# Mutations in a nanobody directed at archaeal Rpo11

A tyrosine, one of two on a short strand, lies at the heart of this site on Rpo11, a subunit of archaeal DNA-directed RNA polymerase. The binder is a 123-residue nanobody. All structures and binding effects here are model predictions, and experiments might show otherwise.

Target sequence: MKIEVIKSGKDFAEFRMEGDRHTFSNLLKQKLLENSDVEYVSYILDHPTDTGAKFVLKTSGKSPKKVLDDAAKEIEADLDDFDKKVKKALKG

Starting nanobody: QVQLQESGGGLVQAGSSLRLACAATGSSLRLNRMGWYRQAPGKQRGMVAIIKKDGETNYADSVKGRFTISRDNAKNTVYLQMNSLKPEDTATYYCHAKRSRLDGNIIIGESYWGQGTQVTVSS

This is the structural model for those sequences.
């Protein structure tokens, strides 16, 4: 997975996630759509030509970097929670 | 465009109740998430309660058991029932909505904020 920054600023980022079609980019999409610090987000649905996911992100109150860092931390927490639930469900 | 109009704020004594309402108007009202945030002078704006289109809710710890968020999807209106009010609840309360829409093959998510309604709780 590679991140290509196309354009960035104080409260704005346009970037592409190369080599990630349906994994981390889908988790990130969900977190950004729910985040109140995200004033605007858009992303292109996956295309048959396998072009990576492209994001346009505008934030308020926090920088795009901070918002993305928060989203990554939330995804990590969800994965930790899933691990605990799997261990509980499959004990023995 | 989405416009949010808050109502129901006011000055009340501690222990009283208030009910806030936030009506959304505009075109293409696909509001997947609505909620209430509050900001006291000199403090950062913080989440109070959120409700998703499917009815899932989340509350700040400081209001759990006292506040209840509800939603009328047909009217695009969210309500905040505030019981057992405390002076610490004094703030400007802002309505927030997230809109999702599809424009061709592009998914777009947007935030909208109301102008705020004042809630003041006296001792």
């Amino acid at each position: 997975m590679k991140i290509e920054v196309i354009k960035s600023g104080k409260d704005f980022a346009e970037f592409r996630m190369e080599g990630d079609r349906h994994t981390f980019s889908n988790l990130l999409k969900q977190k950004l759509l729910e985040n109140s610090d995200v004033e605007y987000v858009s992303y292109i649905l996956d295309h048959p030509t396998d072009t990576g996911a492209k994001f346009v992100l505008k934030t308020s109150g926090k920088s795009p970097k901070k918002v993305l860092d928060d989203a990554a931390k939330e995804i990590e927490a969800d994965l930790d929670d899933f691990d605990k639930k799997v261990k509980k469900a499959l004990k023995g | 465009q989405v416009q949010l109009q808050e109502s129901g704020g006011g000055l009340v004594q501690a222990g009283s109740s208030l009910r806030l309402a936030c009506a959304a108007t505009g075109s293409s009202l696909r509001l997947n998430r609505m909620g209430w945030y509050r900001q006291a002078p000199g403090k950062q704006r913080g989440m109070v309660a959120i409700i998703k289109k499917d009815g899932e809710t989340n509350y700040a710890d400081s209001v759990k058991g006292r506040f209840t968020i509800s939603r009328d999807n047909a009217k695009n209106t969210v309500y905040l029932q505030m019981n057992s009010l405390k002076p610490e609840d004094t703030a400007t309360y802002y309505c927030h909505a997230k809109r999702s829409r599809l424009d061709g093959n592009i998914i777009i998510g947007e935030s909208y904020w109301g102008q705020g309604t004042q809630v003041t709780v006296s001792s």

Numbering is sequential along each chain and follows no antibody scheme. The binder's CDR3 pairs with the target strand that runs from Glu39 to Ile44, while CDR1, CDR2 and framework residues meet the neighboring helix and loop around target Glu34 and Ser36. Each design mutates the baseline, the best binder so far, and is compared with it.

## I107Y + E110R

In CDR3, Ile107 forms a backbone hydrogen bond with target Tyr43 and packs against Tyr43 and Leu45. Binder Glu110 only grazes target Glu39 and Tyr40. Carrying both mutations, the binder is predicted to be impaired in binding, and the starting sequence remains the baseline. No reliable pose emerges. Tyrosine may be too bulky for position 107, but the pair does not isolate its effect.

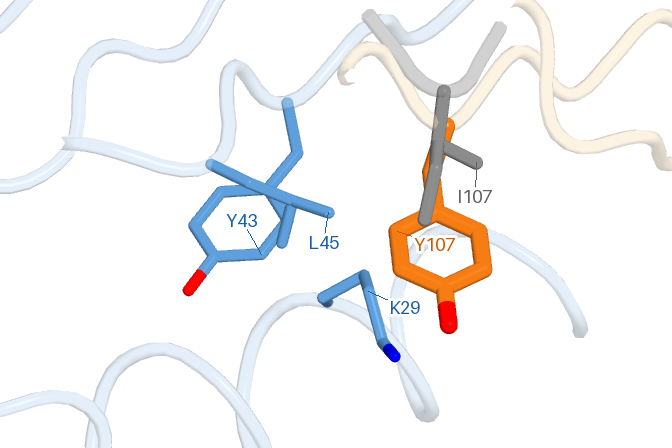
I107Y beside target Lys29, Tyr43 and Leu45, with the old side chain gray, the new one orange and target residues blue. These views use one predicted model apiece and draw its polar contacts as dashes; only those that persist from model to model count as bonds in the text.

## K98R + N105P

CDR3 Lys98 lies against target Leu33 and Glu34 and hydrogen-bonds to the backbone of Asn35 and Val38. Binder Asn105 pairs backbone to backbone with target Leu45. In the model, the mutations appear to compromise binding and are dropped. The complex cannot be placed with confidence. Proline could disturb the pairing, or the broader arginine could fit poorly.

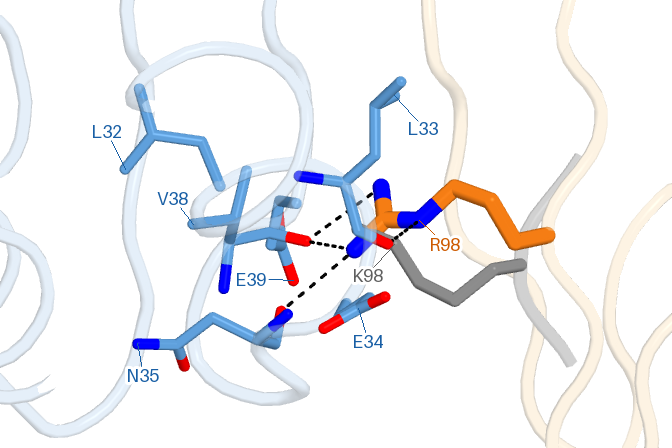
K98R near target Leu33, Glu34, Asn35 and Val38.

## I106F

CDR3 Ile106 makes only glancing contact with target Ser42, Tyr43 and Ile44. I106F leaves predicted binding about unchanged and is not retained. The phenylalanine rests on target Ile44, but this position probably lies too far toward the rim for the contact to matter.

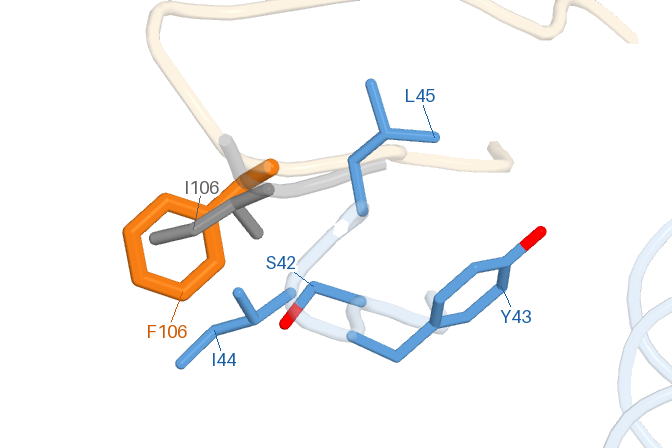
I106F alongside target Ser42, Tyr43, Ile44 and Leu45.

## I106Y + G109K

The lightly engaged Ile106 changes together with Gly109, whose backbone hydrogen-bonds to that of target Val41. With these mutations, modelled binding is severely impaired, and the baseline stands. No dependable pose is found. Because position 106 accepts phenylalanine, the likelier cause is a long lysine introduced where the chains run close together.

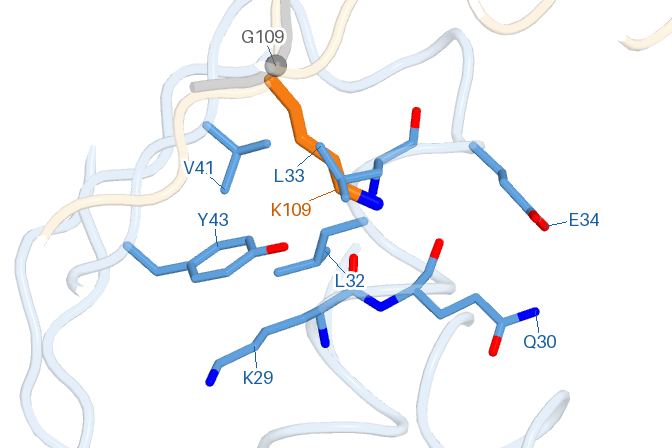
G109K, with the variant laid onto the earlier pose, near target Lys29, Leu33, Val41 and Tyr43.

## K98M

Binder Lys98 combines packing on target Leu33 and Glu34 with hydrogen bonds to the Asn35 and Val38 backbone. K98M appears to boost computed binding and becomes the baseline. Methionine gives up the hydrogen bonds and packs against target Leu33 and Val38. A flexible nonpolar chain plausibly suits these hydrophobic neighbors and avoids the cost of partly burying a charge.

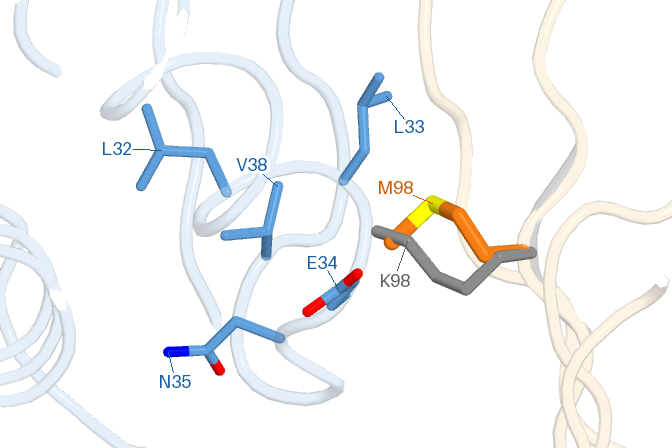
K98M beside target Leu33, Glu34, Asn35 and Val38.

## G109A

Binder Gly109 contributes its backbone hydrogen bond to target Val41. G109A is predicted to weaken binding and is discarded. That bond survives, but nearby contacts rearrange. Binder Leu102 and Ile107 gain packing on target Leu45, and Asn105 switches from a side-chain to a backbone hydrogen bond with it. Meanwhile, binder Ile106 leaves target Ile44 and Ile107 leaves target Lys29. Even a methyl group seems enough to unsettle the strand.

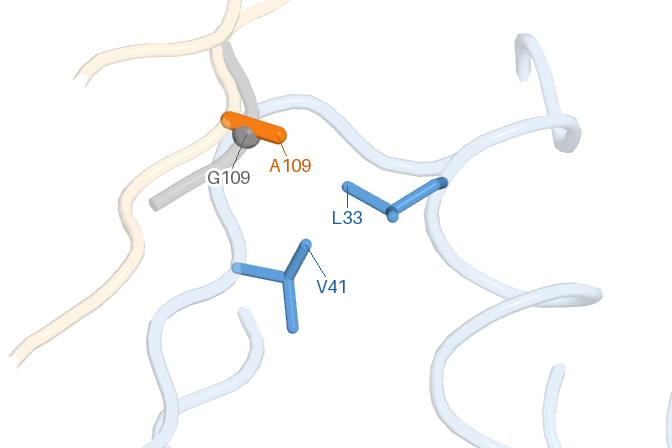
G109A next to target Leu33 and Val41.

## N105F + G109N

In the baseline, binder Asn105 hydrogen-bonds to the backbone of target Leu45, and Gly109 to that of Val41. Carrying the pair, the binder is far poorer in predicted binding, so neither mutation is kept. Its pose is uncertain. Crowding at position 109 would agree with the alanine result, although phenylalanine also removes a polar side chain at 105.

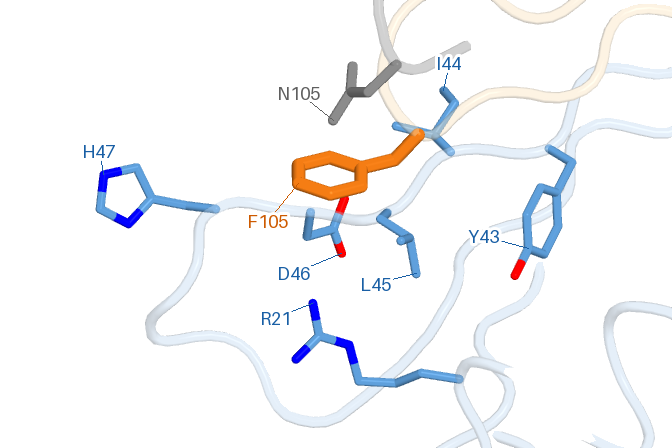
N105F, with the variant laid onto the earlier pose, near target Tyr43, Ile44, Leu45 and His47.

## R33D

CDR1 Arg33 packs against target Glu34 and hydrogen-bonds to its backbone. R33D appears roughly neutral in the predictions, and the baseline is unchanged. The pose shifts, leaving the aspartate just within reach of target Gln30. Binder Tyr37 loses its contacts with target Ser36, and Lys52 its salt bridge with target Glu34. Binder His96 and Met98 now pack on Glu34, and His96 hydrogen-bonds to the target's Leu33 backbone, which may compensate.

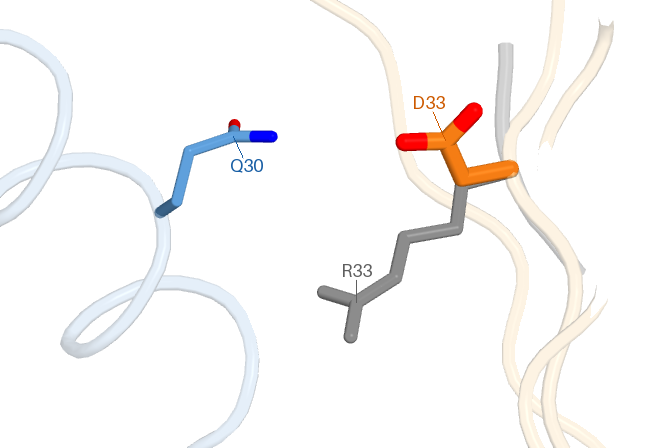
R33D near target Gln30, with the old binder laid onto the new pose.

## G109T + S111G

Binder Gly109 pairs with target Val41. CDR3 Ser111 pairs with and packs on target Glu39, and also hydrogen-bonds to the Val38 backbone. The mutations greatly weaken modelled binding and are set aside. No trustworthy pose results. Threonine may crowd the strand while glycine removes a hydroxyl and loosens the backbone, but their effects cannot be separated.

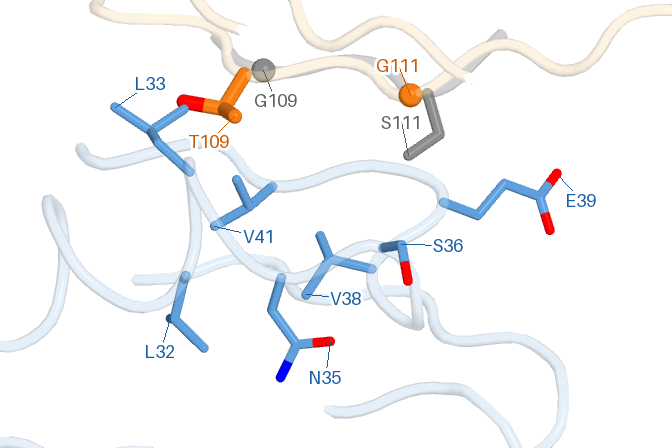
G109T + S111G, with the variant laid onto the earlier pose, near target Leu33, Val38, Glu39 and Val41.

## H96L

His96, at the base of CDR3, rests against target Ser36. With H96L, the binder is expected to bind less well, and histidine stays. Leucine scarcely reaches Ser36. Binder Met98 and Ile107 gain packing on target Glu34 and Leu45, respectively, but Ile106 leaves target Ile44 and Lys52 loses its salt bridge. The flat, polar ring may suit the small serine better than a branched hydrocarbon does.

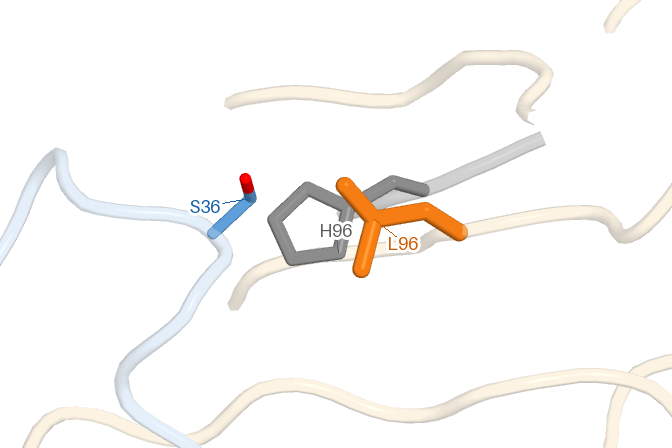
H96L beside target Ser36.

## S111D

Binder Ser111 holds the end of the paired strand through target Val38 and Glu39. S111D appears to compromise predicted binding severely and is not adopted. The model yields no secure pose. Aspartate cannot ordinarily donate a side-chain hydrogen bond, and its charge would lie near target Asp37 and Glu39, so both lost bonding and repulsion are plausible.

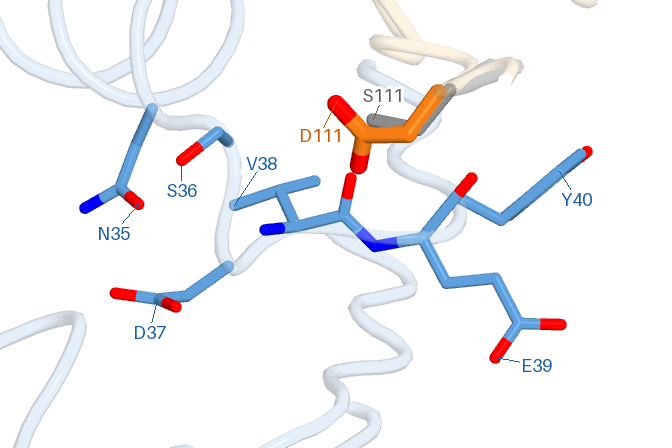
S111D, with the variant laid onto the earlier pose, near target Asp37, Val38 and Glu39.

## I107L

Binder Ile107 now packs on target Lys29 and pairs through its backbone with Tyr43. I107L strengthens computed binding and joins K98M in the baseline. Leucine keeps both contacts. Binder Asn105 changes to backbone pairing with target Leu45, and Tyr37 loses its hydrogen bond to target Ser36. These changes do not clearly explain the gain, though moving the branch point outward may ease the fit.

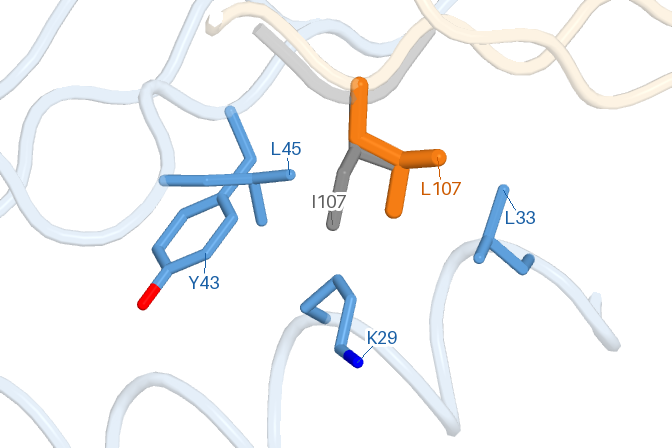
I107L among target Lys29, Leu33, Tyr43 and Leu45.

## I106T

Binder Ile106 again only skims target Ser42, Tyr43 and Ile44. Carrying I106T, the binder is essentially unchanged in predicted binding, so isoleucine remains. Threonine packs on target Ser42, binder Tyr37 regains its bond to target Ser36, and Met98 packs on target Val38. Tolerance of both threonine and phenylalanine suggests that this side chain contributes little.

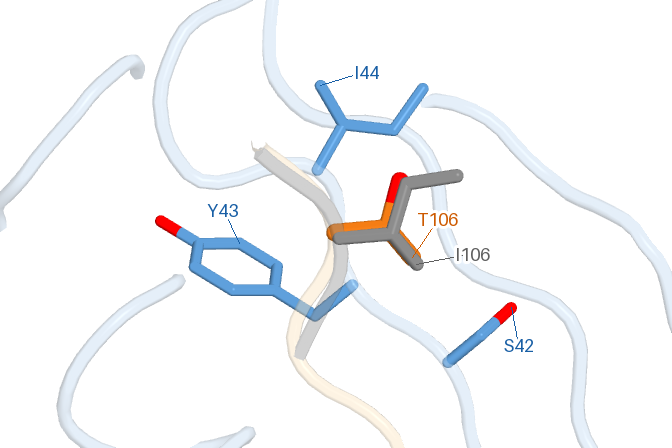
I106T alongside target Ser42, Tyr43 and Ile44.

## I108N

CDR3 Ile108 packs against target Tyr40. In the model, I108N appears to compromise binding heavily and is rejected. Asparagine still touches the tyrosine and adds hydrogen bonds to target Tyr40 and Ser42, while binder Asn105 gains one to the target's Leu45 backbone. These bonds, which must compete with water, probably cannot replace nonpolar cover over the aromatic ring.

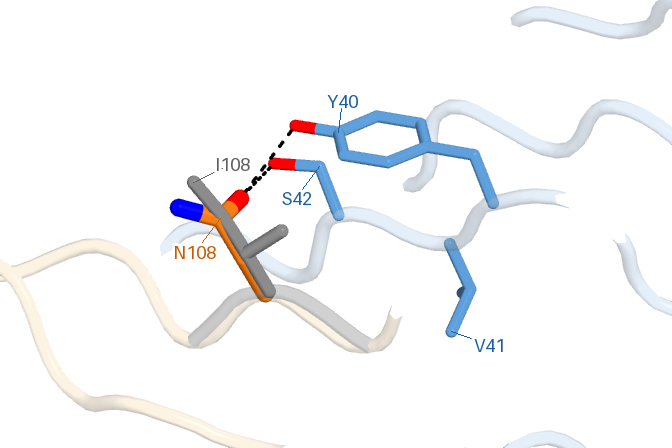
I108N beside target Tyr40, Val41 and Ser42.

## R101W + E110R

CDR3 Arg101 has no persistent contact with the target, and binder Glu110 now packs on target Tyr40. Together the mutations strengthen predicted binding, and both enter the baseline. Trp101 also makes no lasting contact, while Arg110 stays on Tyr40. Arginine can lie favorably against an aromatic ring and removes a negative charge near target Glu39, but an indirect effect of tryptophan cannot be excluded. The result also points to I107Y as the likelier liability in the first design.

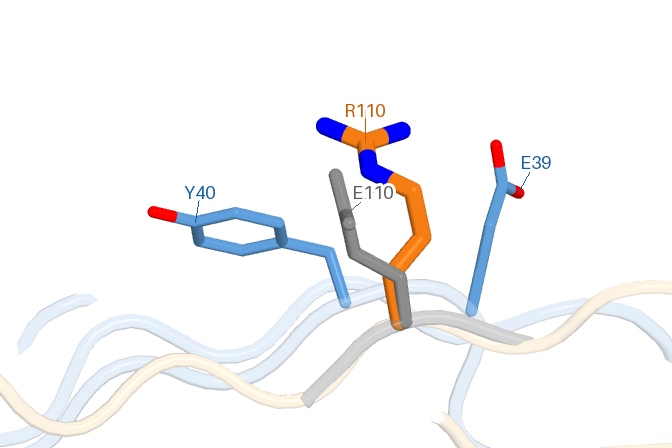
E110R beside target Glu39 and Tyr40.

## S111F

Binder Ser111 hydrogen-bonds to the target backbone at Val38 and Glu39. With S111F, modelled binding is greatly impaired, and serine is retained. Phenylalanine keeps the Glu39 pairing and packs on target Leu33, Val38 and Glu39, but loses the Val38 bond. Binder His96 leaves target Ser36, Lys52 loses its salt bridge, and Arg33 moves its hydrogen bond from target Glu34 to Leu33. As with aspartate, the small hydroxyl seems hard to replace, and the ring may also displace its neighbors.

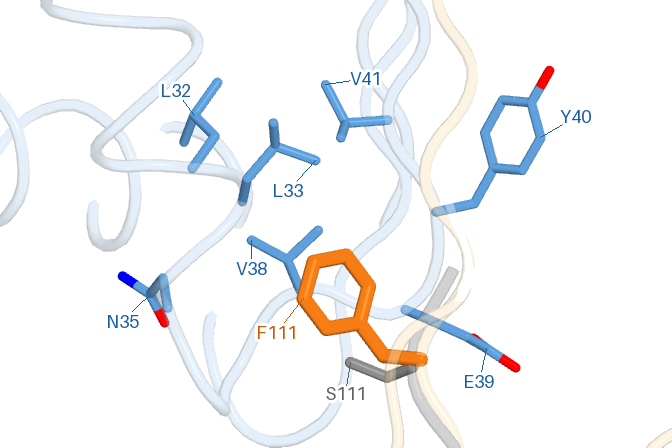
S111F near target Leu33, Val38, Glu39 and Val41.

## N32Y + L102E

CDR1 Asn32 brushes target Leu33, and CDR3 Leu102 packs on target Leu45. The pair appears to compromise computed binding sharply and is not carried forward. Tyr32 finds no steady partner, while Glu102 remains against Leu45. Binder Arg33 replaces Lys52 in the salt bridge to target Glu34, and Tyr37 leaves target Ser36. New hydrogen bonds from binder His96 and Ser100 to the target helix evidently do not compensate. A charge against leucine is a plausible cause, though it is not tested alone.

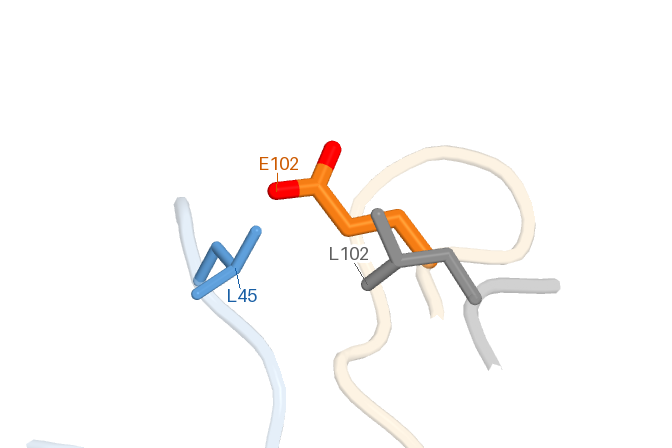
L102E beside target Leu45.

## The combined design: K98M + R101W + I107L + E110R

The best design carries these four mutations. It is predicted to bind far better than the starting nanobody, and its interface is modelled with confidence.

Final nanobody: QVQLQESGGGLVQAGSSLRLACAATGSSLRLNRMGWYRQAPGKQRGMVAIIKKDGETNYADSVKGRFTISRDNAKNTVYLQMNSLKPEDTATYYCHAMRSWLDGNILIGRSYWGQGTQVTVSS

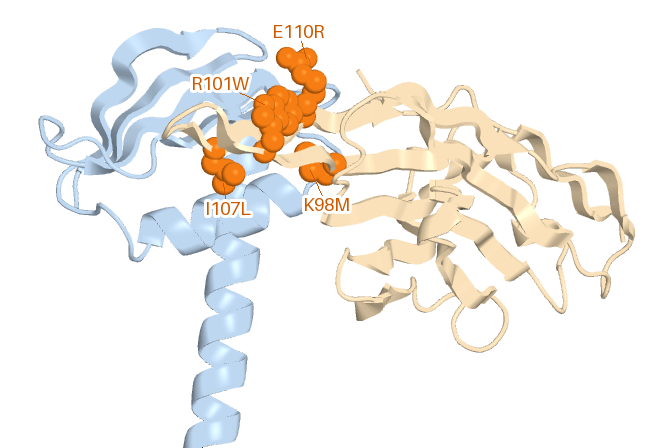
The whole final complex, with the target pale blue, the binder pale orange and side chains that differ from the start as orange spheres.

The predictions favor a CDR3 that extends the target's sheet, pairing binder positions 105, 107, 109 and 111 with target Leu45, Tyr43, Val41 and Glu39. Glycine is preferred at 109, and serine at 111, where it also bonds to the target's Val38 backbone.

Around this strand, the favored side chains are mostly nonpolar and moderate in size: methionine at 98 against target Leu33 and Val38, leucine at 107 against Lys29, Tyr43 and Leu45, and isoleucine at 108 on Tyr40. Leu102 on target Leu45 and Arg110 on Tyr40 are also supported, though only by paired mutations, the latter with Trp101. Histidine suits position 96 beside target Ser36, whereas binder positions 33 and 106 tolerate the substitutions tried singly.

The predictions argue against any side chain at 109, acidic or bulky residues at 111, and a polar replacement at 108, even one that adds hydrogen bonds.